Mutating a nanobody against a metal dependent phosphohydrolase

The target is the metal dependent phosphohydrolase of Thermanaerovibrio acidaminovorans: MNLQTSTPELDQSPWGAWRQSDPFRRYPVMWLLDGNTRLHSIRVMGIAVRIGRAAGLEGPRLETLSTAALLHDVGKVKVPEGVLLKGGVLNDHEKAMIQRHPVHSAEILSSEGFDPEVVEAVRHHHERFDGRGYPDGLSGNRIPLLSRIIALADSFDAMTSHRPYRRAMGVSQALGEIWHHRGDQFDPMLAELFVALFDERPLEGIPCDPHVPHRDLMHSVRVHREAC

The starting nanobody, numbered sequentially rather than by an antibody scheme: QVQLQESGGGLVQPGGSLRLSCAASGSGGRINIMGWYRQDPGKGRELVALILRNGSIRYAGSVKGRFTISRDNAKNTVYLEMSSLKPEDTAVYYCNAAQLSSSGDLEQFWGQGTQVTVSS

This is the structural model for those sequences.
């Protein structure tokens, strides 16, 4: 895997001014991802760290969560572009190809020597609390806590970001979806915590720090940018 | 082990008010999530209000504007001020708390419940 290639796509994104910041210098594999996937990964990291802090994670565990969230989609480098970018309904084979990216992420990060907790977090970030997720069909608390946090952040970003084939939904609608799926797709306590943390009321009182290092750009997630 | 001690339930007339309290002991640390749930006869337990250590709050739609949750982080105590009570608010109210366990997972604790009865 060539992880050292320059990736000019990020220069044209709303995050372009900080593309040379710590996360992308520390993790060259991120340059193999397309610019939208990189921006998604940064937003998911910011959201996940907010959830983790509210749940009580501190110090090294919070850094582990941040790393896992940033790198959760790295395995998409192994999904053929024709499948990844397809505009229509995916057949079962194509779905299975995309559904392997958590395993691919785990394999890439394990081969690079990442902490086993990071590896397990990315492997299971598509498990569902009801056990109907992938790759291993884990349920409940058998799903790593960091995976359960990343699943919420990942789903929220997916719902609130524009896609080639769908407009972003509003924050209130996305929170409603998370609330509706507490206990089946999502850990019910983490889902309730998430909705409380991102109440549909204004984001008043959420810190806005324009000098936050790139790796801490959790405050620049879409749901918070109007407060900055 | 965290133990939750509830108080403040009782019988009240429609339109009345009650104040529930719940003190957490035995945590040895920070309790990040506290809240109130209620269980109607014959139904499952449902969230009434949730409050995070940072002050973020979520209410059930049915109680928004009538109930107020608050917490004292120093005492690990959560309060529920209930006003404009309706017969539909009749339920057993449970205090809930969550913190990270020593194994690093999120662990929930429940109180014994306190009966709130609103009847004319």
């Amino acid at each position: 895997m060539n992880l050292q290639t320059s990736t000019p796509e990020l220069d044209q994104s709303p995050w372009g001014a900080w593309r040379q910041s710590d996360p992308f210098r520390r993790y060259p594999v991120m340059w193999l991802l397309d610019g939208n996937t990189r921006l998604h990964s940064i937003r998911v990291m910011g959201i996940a760290v907010r959830i983790g802090r509210a749940a009580g994670l501190e110090g090294p565990r919070l850094e582990t969560l941040s790393t896992a969230a940033l790198l959760h989609d790295v395995g998409k480098v192994k999904v053929p572009e024709g499948v990844l970018l397809k505009g229509g309904v995916l057949n079962d084979h194509e779905k299975a190809m995309i559904q392997r990216h958590p395993v691919h992420s785990a394999e890439i990060l394990s081969s690079e020597g990442f902490d086993p907790e990071v590896v397990e977090a990315v492997r299971h970030h598509h498990e569902r609390f009801d056990g109907r997720g992938y790759p291993d069909g884990l349920s409940g608390n058998r799903i790593p806590l960091l995976s359960r946090i990343i699943a919420l952040a990942d789903s929220f970003d997916a719902m609130t970001s524009h896609r080639p084939y769908r407009r972003a939904m509003g924050v209130s609608q996305a929170l409603g979806e998370i609330w509706h799926h507490r206990g089946d797709q999502f850990d019910p306590m983490l889902a309730e915590l998430f909705v409380a943390l991102f109440d549909e009321r204004p984001l008043e009182g959420i810190p806005c720090d324009p000098h936050v290092p790139h790796r801490d750009l959790m405050h620049s997630v879409r749901v918070h940018r109007e407060a900055c | 082990q965290v133990q939750l001690q509830e108080s403040g339930g009782g019988l009240v007339q429609p339109g009345g008010s009650l104040r529930l309290s719940c003190a957490a002991s035995g945590s040895g640390g920070r309790i990040n999530i506290m809240g109130w749930y209620r269980q109607d006869p014959g139904k499952g337990r449902e969230l009434v209000a949730l409050i995070l250590r940072n002050g973020s709050i979520r209410y059930a739609g049915s109680v928004k504007g009538r109930f107020t949750i608050s917490r004292d982080n120093a005492k690990n105590t959560v309060y529920l001020e209930m006003s404009s009570l309706k017969p539909e608010d009749t339920a057993v109210y449970y205090c809930n708390a969550a913190q990270l366990s020593s194994s690093g997972d999120l662990e929930q604790f429940w109180g014994q419940g306190t009966q709130v009865t609103v009847s004319s």

All structures, and all verdicts on whether a mutation strengthens, weakens or preserves binding, are computed rather than measured.

What does Arg58→Tyr in the nanobody's CDR2 do?

Result: Predicted affinity decreases. Tyrosine lies against target Val195 and Ala196 as arginine does, but binder Leu52 loses contact with Ala196. The starting design remains the parent.

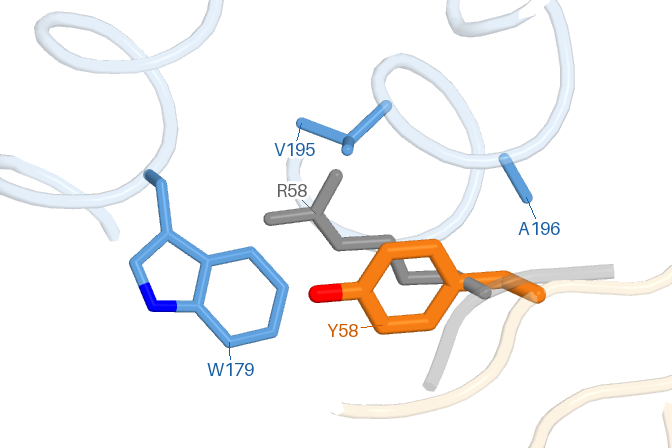
Arg58→Tyr near target Trp179, Val195 and Ala196, with the old side chain gray, the new one orange and target residues blue. Dashes in these pictures mark polar contacts in a single prediction; the discussion ignores those that don't recur across predictions.

What if Ile57→Leu in CDR2 accompanies Leu100→Ile and Leu106→Gln in CDR3?

Result: The mutant is predicted to impair binding severely. The pose shifts, and binder residue 100 leaves target Gly56 and Leu57 for Leu145, Met189 and Leu190. Gln106 gives up target Leu190 and hydrogen-bonds to Asn141 and Asp187, while binder Asp105 loses its salt bridge to target Arg148. No single mutation can be blamed.

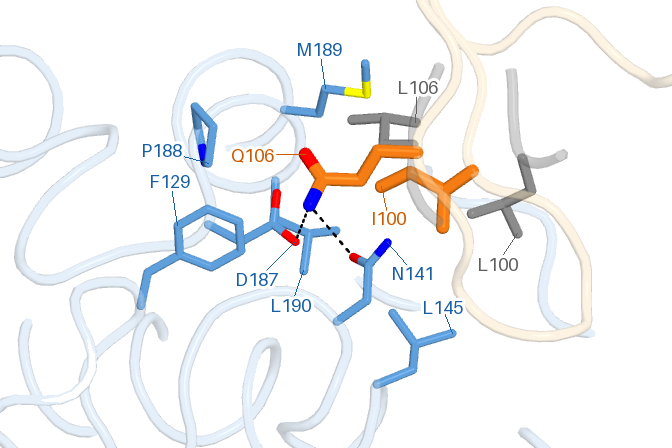
Leu106→Gln and Leu100→Ile near target Asn141, Asp187, Met189 and Leu190, with the old binder laid onto the new pose.

How does Ile57→Gln fare alongside Ala98→Thr and Asp105→Glu in CDR3?

Result: Predicted affinity decreases sharply. Thr98 still meets target Met189, Glu105 still pairs with target Arg148, and Gln57 makes no lasting contact. However, binder Ile33, Leu50 and Leu52 each lose a contact, which suggests a poorer overall fit.

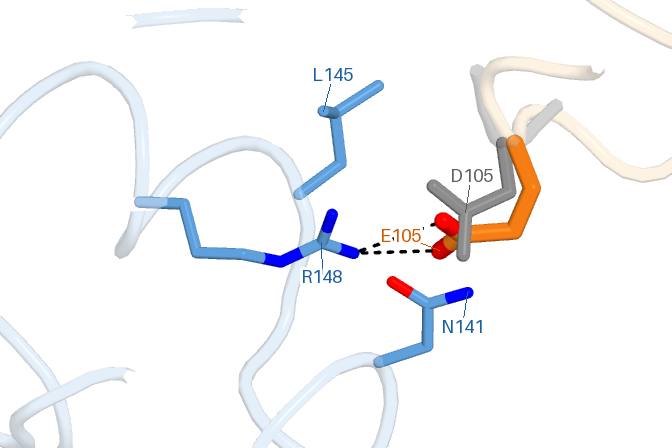
Asp105→Glu near target Asn141, Leu145 and Arg148.

What follows from Ser56→Met in CDR2?

Result: It is expected to reduce affinity greatly. Serine only grazes target Ala196 and Leu197, whereas methionine rests on Leu197. The added bulk may unseat its neighbors, since binder Leu50 and Leu52 lose target Glu192 and Ala196, respectively.

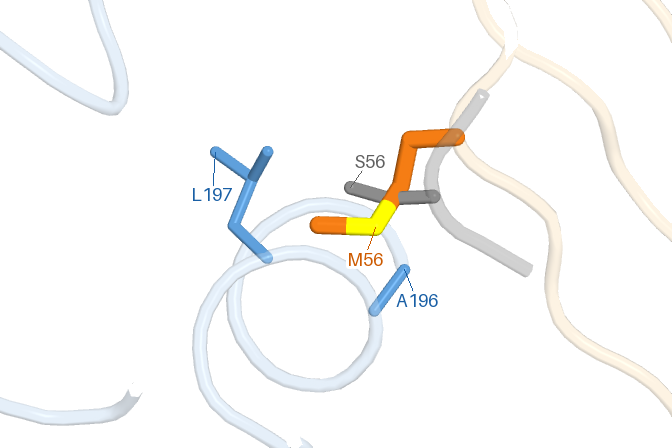
Ser56→Met beside target Ala196 and Leu197.

How does Asn32→Lys in CDR1 affect binding?

Result: Predicted affinity decreases steeply. Lysine reaches target Ala55 and Gly56 but gives up asparagine's hydrogen bond to the Ala54 backbone. Binder Arg30 also loses its salt bridge to target Glu58, perhaps disturbed by a long, positive neighbor.

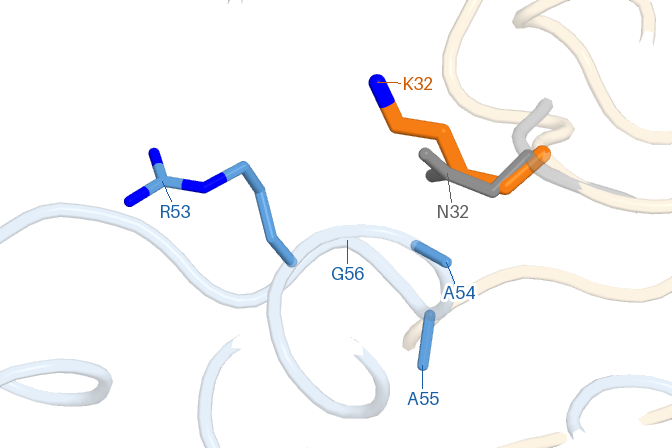
Asn32→Lys near target Ala54, Ala55 and Gly56.

What about Asn32→Val?

Result: This mutation is predicted to improve binding, and the mutant becomes the parent. Valine also forgoes the hydrogen bond but stays against target Ala55. A compact nonpolar side chain probably suits that alanine's methyl group.

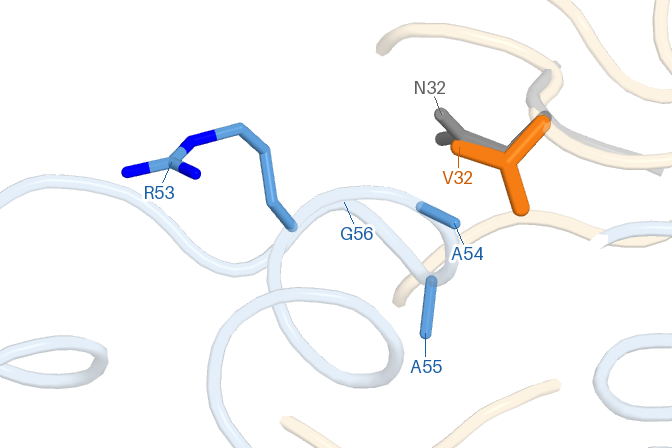
Asn32→Val near target Ala54, Ala55 and Gly56.

What is the effect of Asp105→Ser?

Result: It is expected to reduce affinity substantially. Short, neutral serine cannot replace the salt bridge to target Arg148, and the backbone of binder Gly104 loses its hydrogen bond to target Arg61. The charge pair appears to anchor this stretch of CDR3.

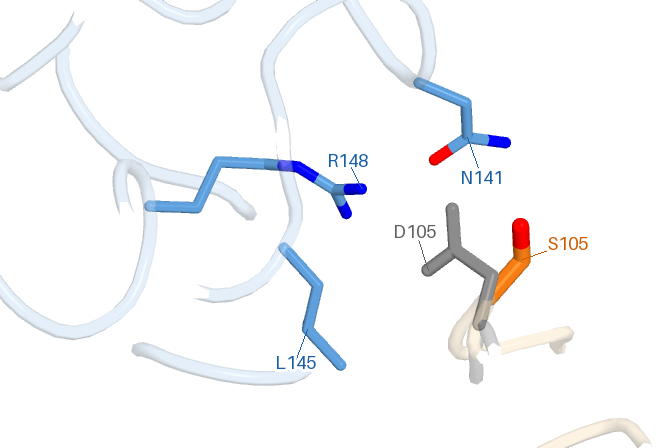
Asp105→Ser near target Asn141, Leu145 and Arg148.

How does Leu106→Tyr compare with the parent?

Result: Predicted affinity is far lower. Tyrosine keeps target Leu190 and hydrogen-bonds to the Ala55 backbone, but leaves Met189. Binder Leu100 and Gly104 lose target Leu57 and Arg61, respectively, so the ring may be too large to fit without displacing the loop.

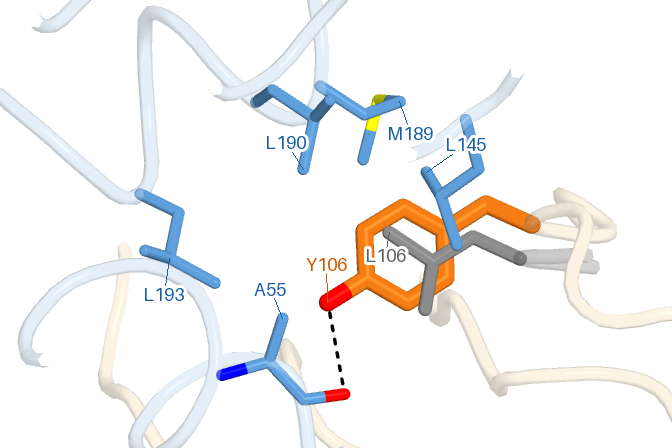
Leu106→Tyr among target Ala55, Leu145, Met189 and Leu190.

What happens with Ile33→Leu in CDR1?

Result: Predicted affinity is essentially unchanged, and the parent stays. Leucine keeps target Leu193 but not Met189, while binder Leu106 picks up target Ala55. Either hydrophobic isomer seems to serve.

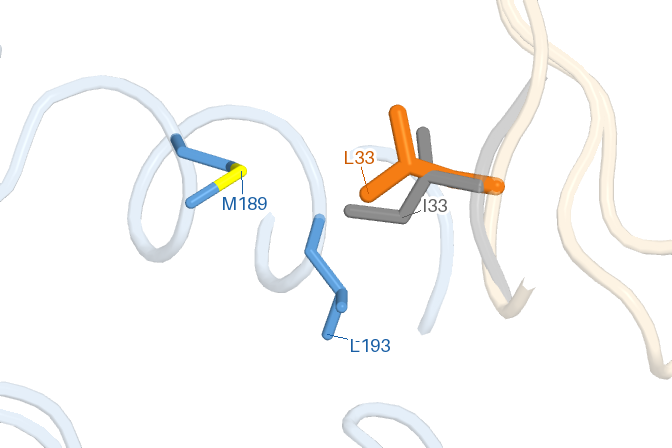
Ile33→Leu beside target Met189 and Leu193.

What do Arg30→Lys, Arg58→His and Ala98→Ile, one in each CDR, do together?

Result: They are expected to enhance affinity, and all three pass into the parent. Lys30 forms a salt bridge with target Glu58, which Arg30 only brushes in the preceding parent. His58 retains target Val195 and Ala196, trading the salt bridge that Arg58 makes there with Asp199 for contact with Trp179. Ile98 offers target Met189 more nonpolar surface than alanine does. Their contributions cannot be separated.

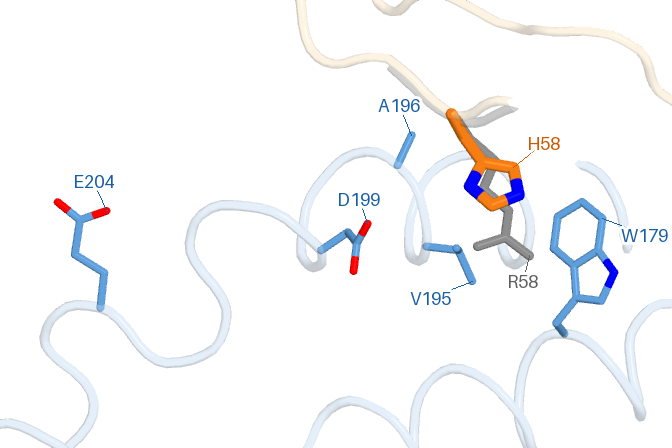
Arg58→His near target Trp179, Val195, Ala196 and Asp199.

How does a mutant carrying Val32→Leu, Leu100→Glu and Leu106→Trp behave?

Result: The combination is predicted to impair binding drastically. No reliable pose emerges, so its contacts are unknown. In the parent, Val32 meets target Ala55, Leu100 covers target Gly56 and Leu57, and Leu106 sits among target Leu145, Met189 and Leu190. Extra charge and bulk plausibly clash with these nonpolar sites.

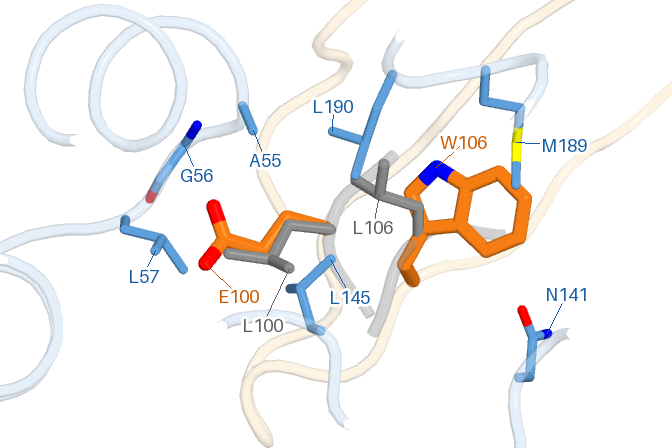
Leu106→Trp and Leu100→Glu laid onto the parent's pose, near target Gly56, Leu57, Leu145, Met189 and Leu190.

What does Gln108→Arg in CDR3 do?

Result: Predicted affinity increases, making this mutant the parent. Arginine keeps the contact with target Met189 and adds a salt bridge to Glu192, the likely source of the gain. Meanwhile, binder His58 exchanges its contact with target Trp179 for a hydrogen bond to Asp199.

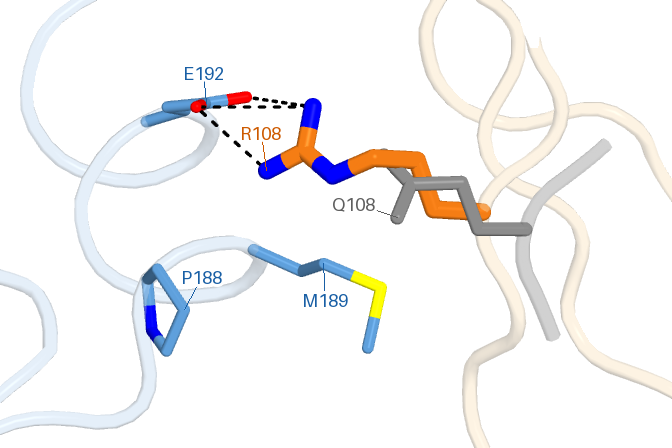
Gln108→Arg near target Pro188, Met189 and Glu192.

What comes of combining Val32→Leu with Leu50→Val and Ser56→Pro in CDR2?

Result: Together they are expected to reduce affinity markedly. Leu32 extends to target Gly56 and Pro56 settles on target Leu197, but the shorter Val50 scarcely reaches target Glu192. Binder Lys30 loses its salt bridge to target Glu58. That echoes Asn32→Lys and hints that length at position 32 matters, though this mutant does not isolate it.

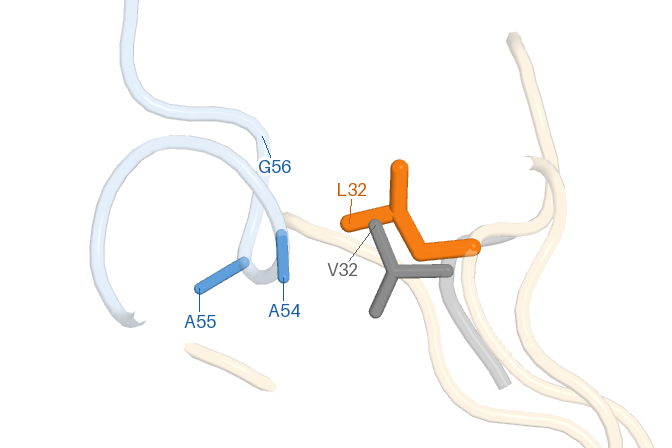
Val32→Leu near target Ala54, Ala55 and Gly56.

How does Ile98→Val fare?

Result: Predicted binding holds about level, and the parent keeps isoleucine. Both branched side chains lie against target Met189, so one carbon seems to matter little.

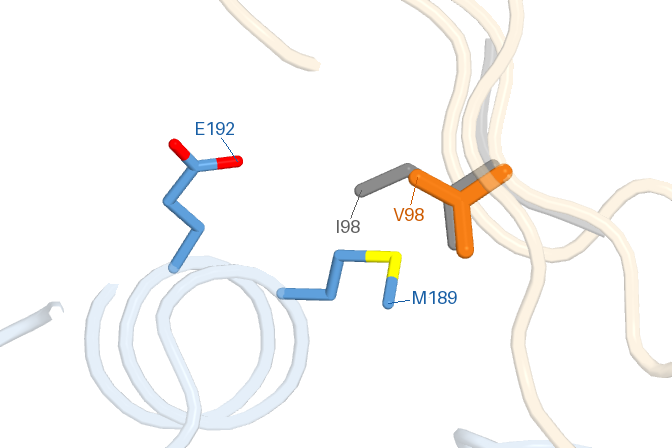
Ile98→Val beside target Met189 and Glu192.

What is the effect of Ile57→Thr?

Result: Affinity is expected to stay about the same, and the parent is retained. Both residues merely skim target Ala196 and Glu200, and threonine also Asp199, consistent with a peripheral position.

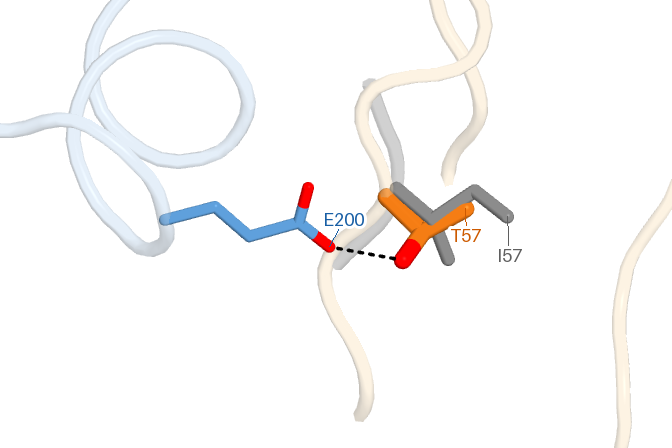
Ile57→Thr near target Glu200.

What happens with Arg108→Asn?

Result: It is predicted to impair binding and is not kept. Asparagine still touches target Met189 but cannot form the salt bridge to Glu192, supporting the inference that arginine's charge and reach matter.

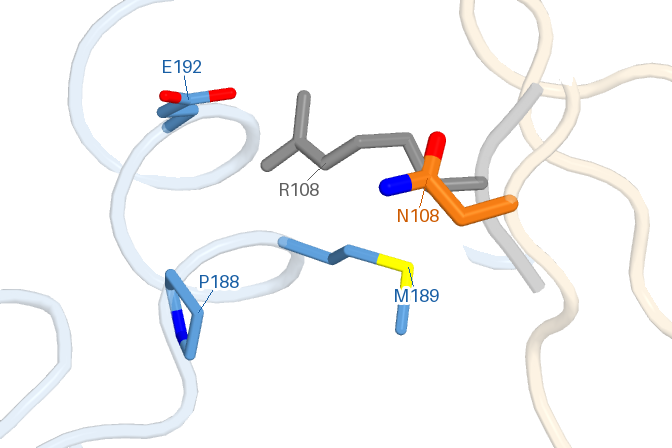
Arg108→Asn near target Pro188, Met189 and Glu192.

The best design overall carries Arg30→Lys, Asn32→Val, Arg58→His, Ala98→Ile and Gln108→Arg. Its interface is modelled with confidence, and its predicted affinity is far above that of the start.

Its sequence is: QVQLQESGGGLVQPGGSLRLSCAASGSGGKIVIMGWYRQDPGKGRELVALILRNGSIHYAGSVKGRFTISRDNAKNTVYLEMSSLKPEDTAVYYCNAIQLSSSGDLERFWGQGTQVTVSS

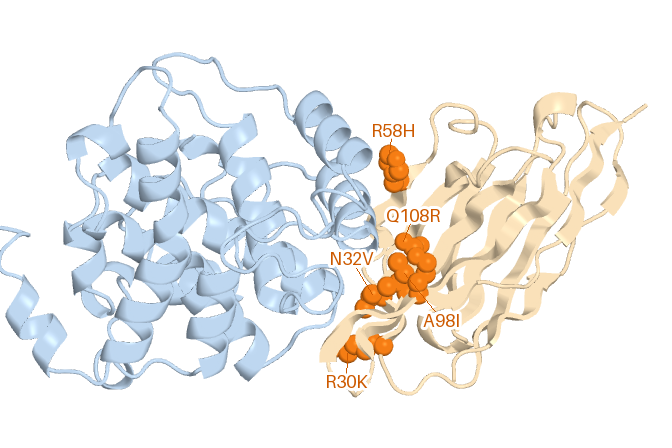
The whole final complex, with the target pale blue, the binder pale orange and side chains that differ from the start as orange spheres.

The predictions favor a binder that covers the target's nonpolar helical surface with aliphatic side chains. These are leucine at 106 against target Leu145, Met189 and Leu190, isoleucine or valine at 98 against Met189, isoleucine or leucine at 33 against Leu193, and compact valine at 32 against Ala55. Binder Leu47, Leu50, Leu52 and Leu100 extend this cover, though none is tested alone.

Around that core, the predictions favor complementary charges, with binder Asp105 facing target Arg148, Arg108 facing Glu192, and Lys30 facing Glu58. Binder Tyr37, His58 and the Gly104 backbone add hydrogen bonds to target Glu192, Asp199 and Arg61, respectively. The changes to avoid are short neutral residues at binder positions 105 and 108, lysine at 32, methionine at 56, tyrosine at 58 and large rings at 106.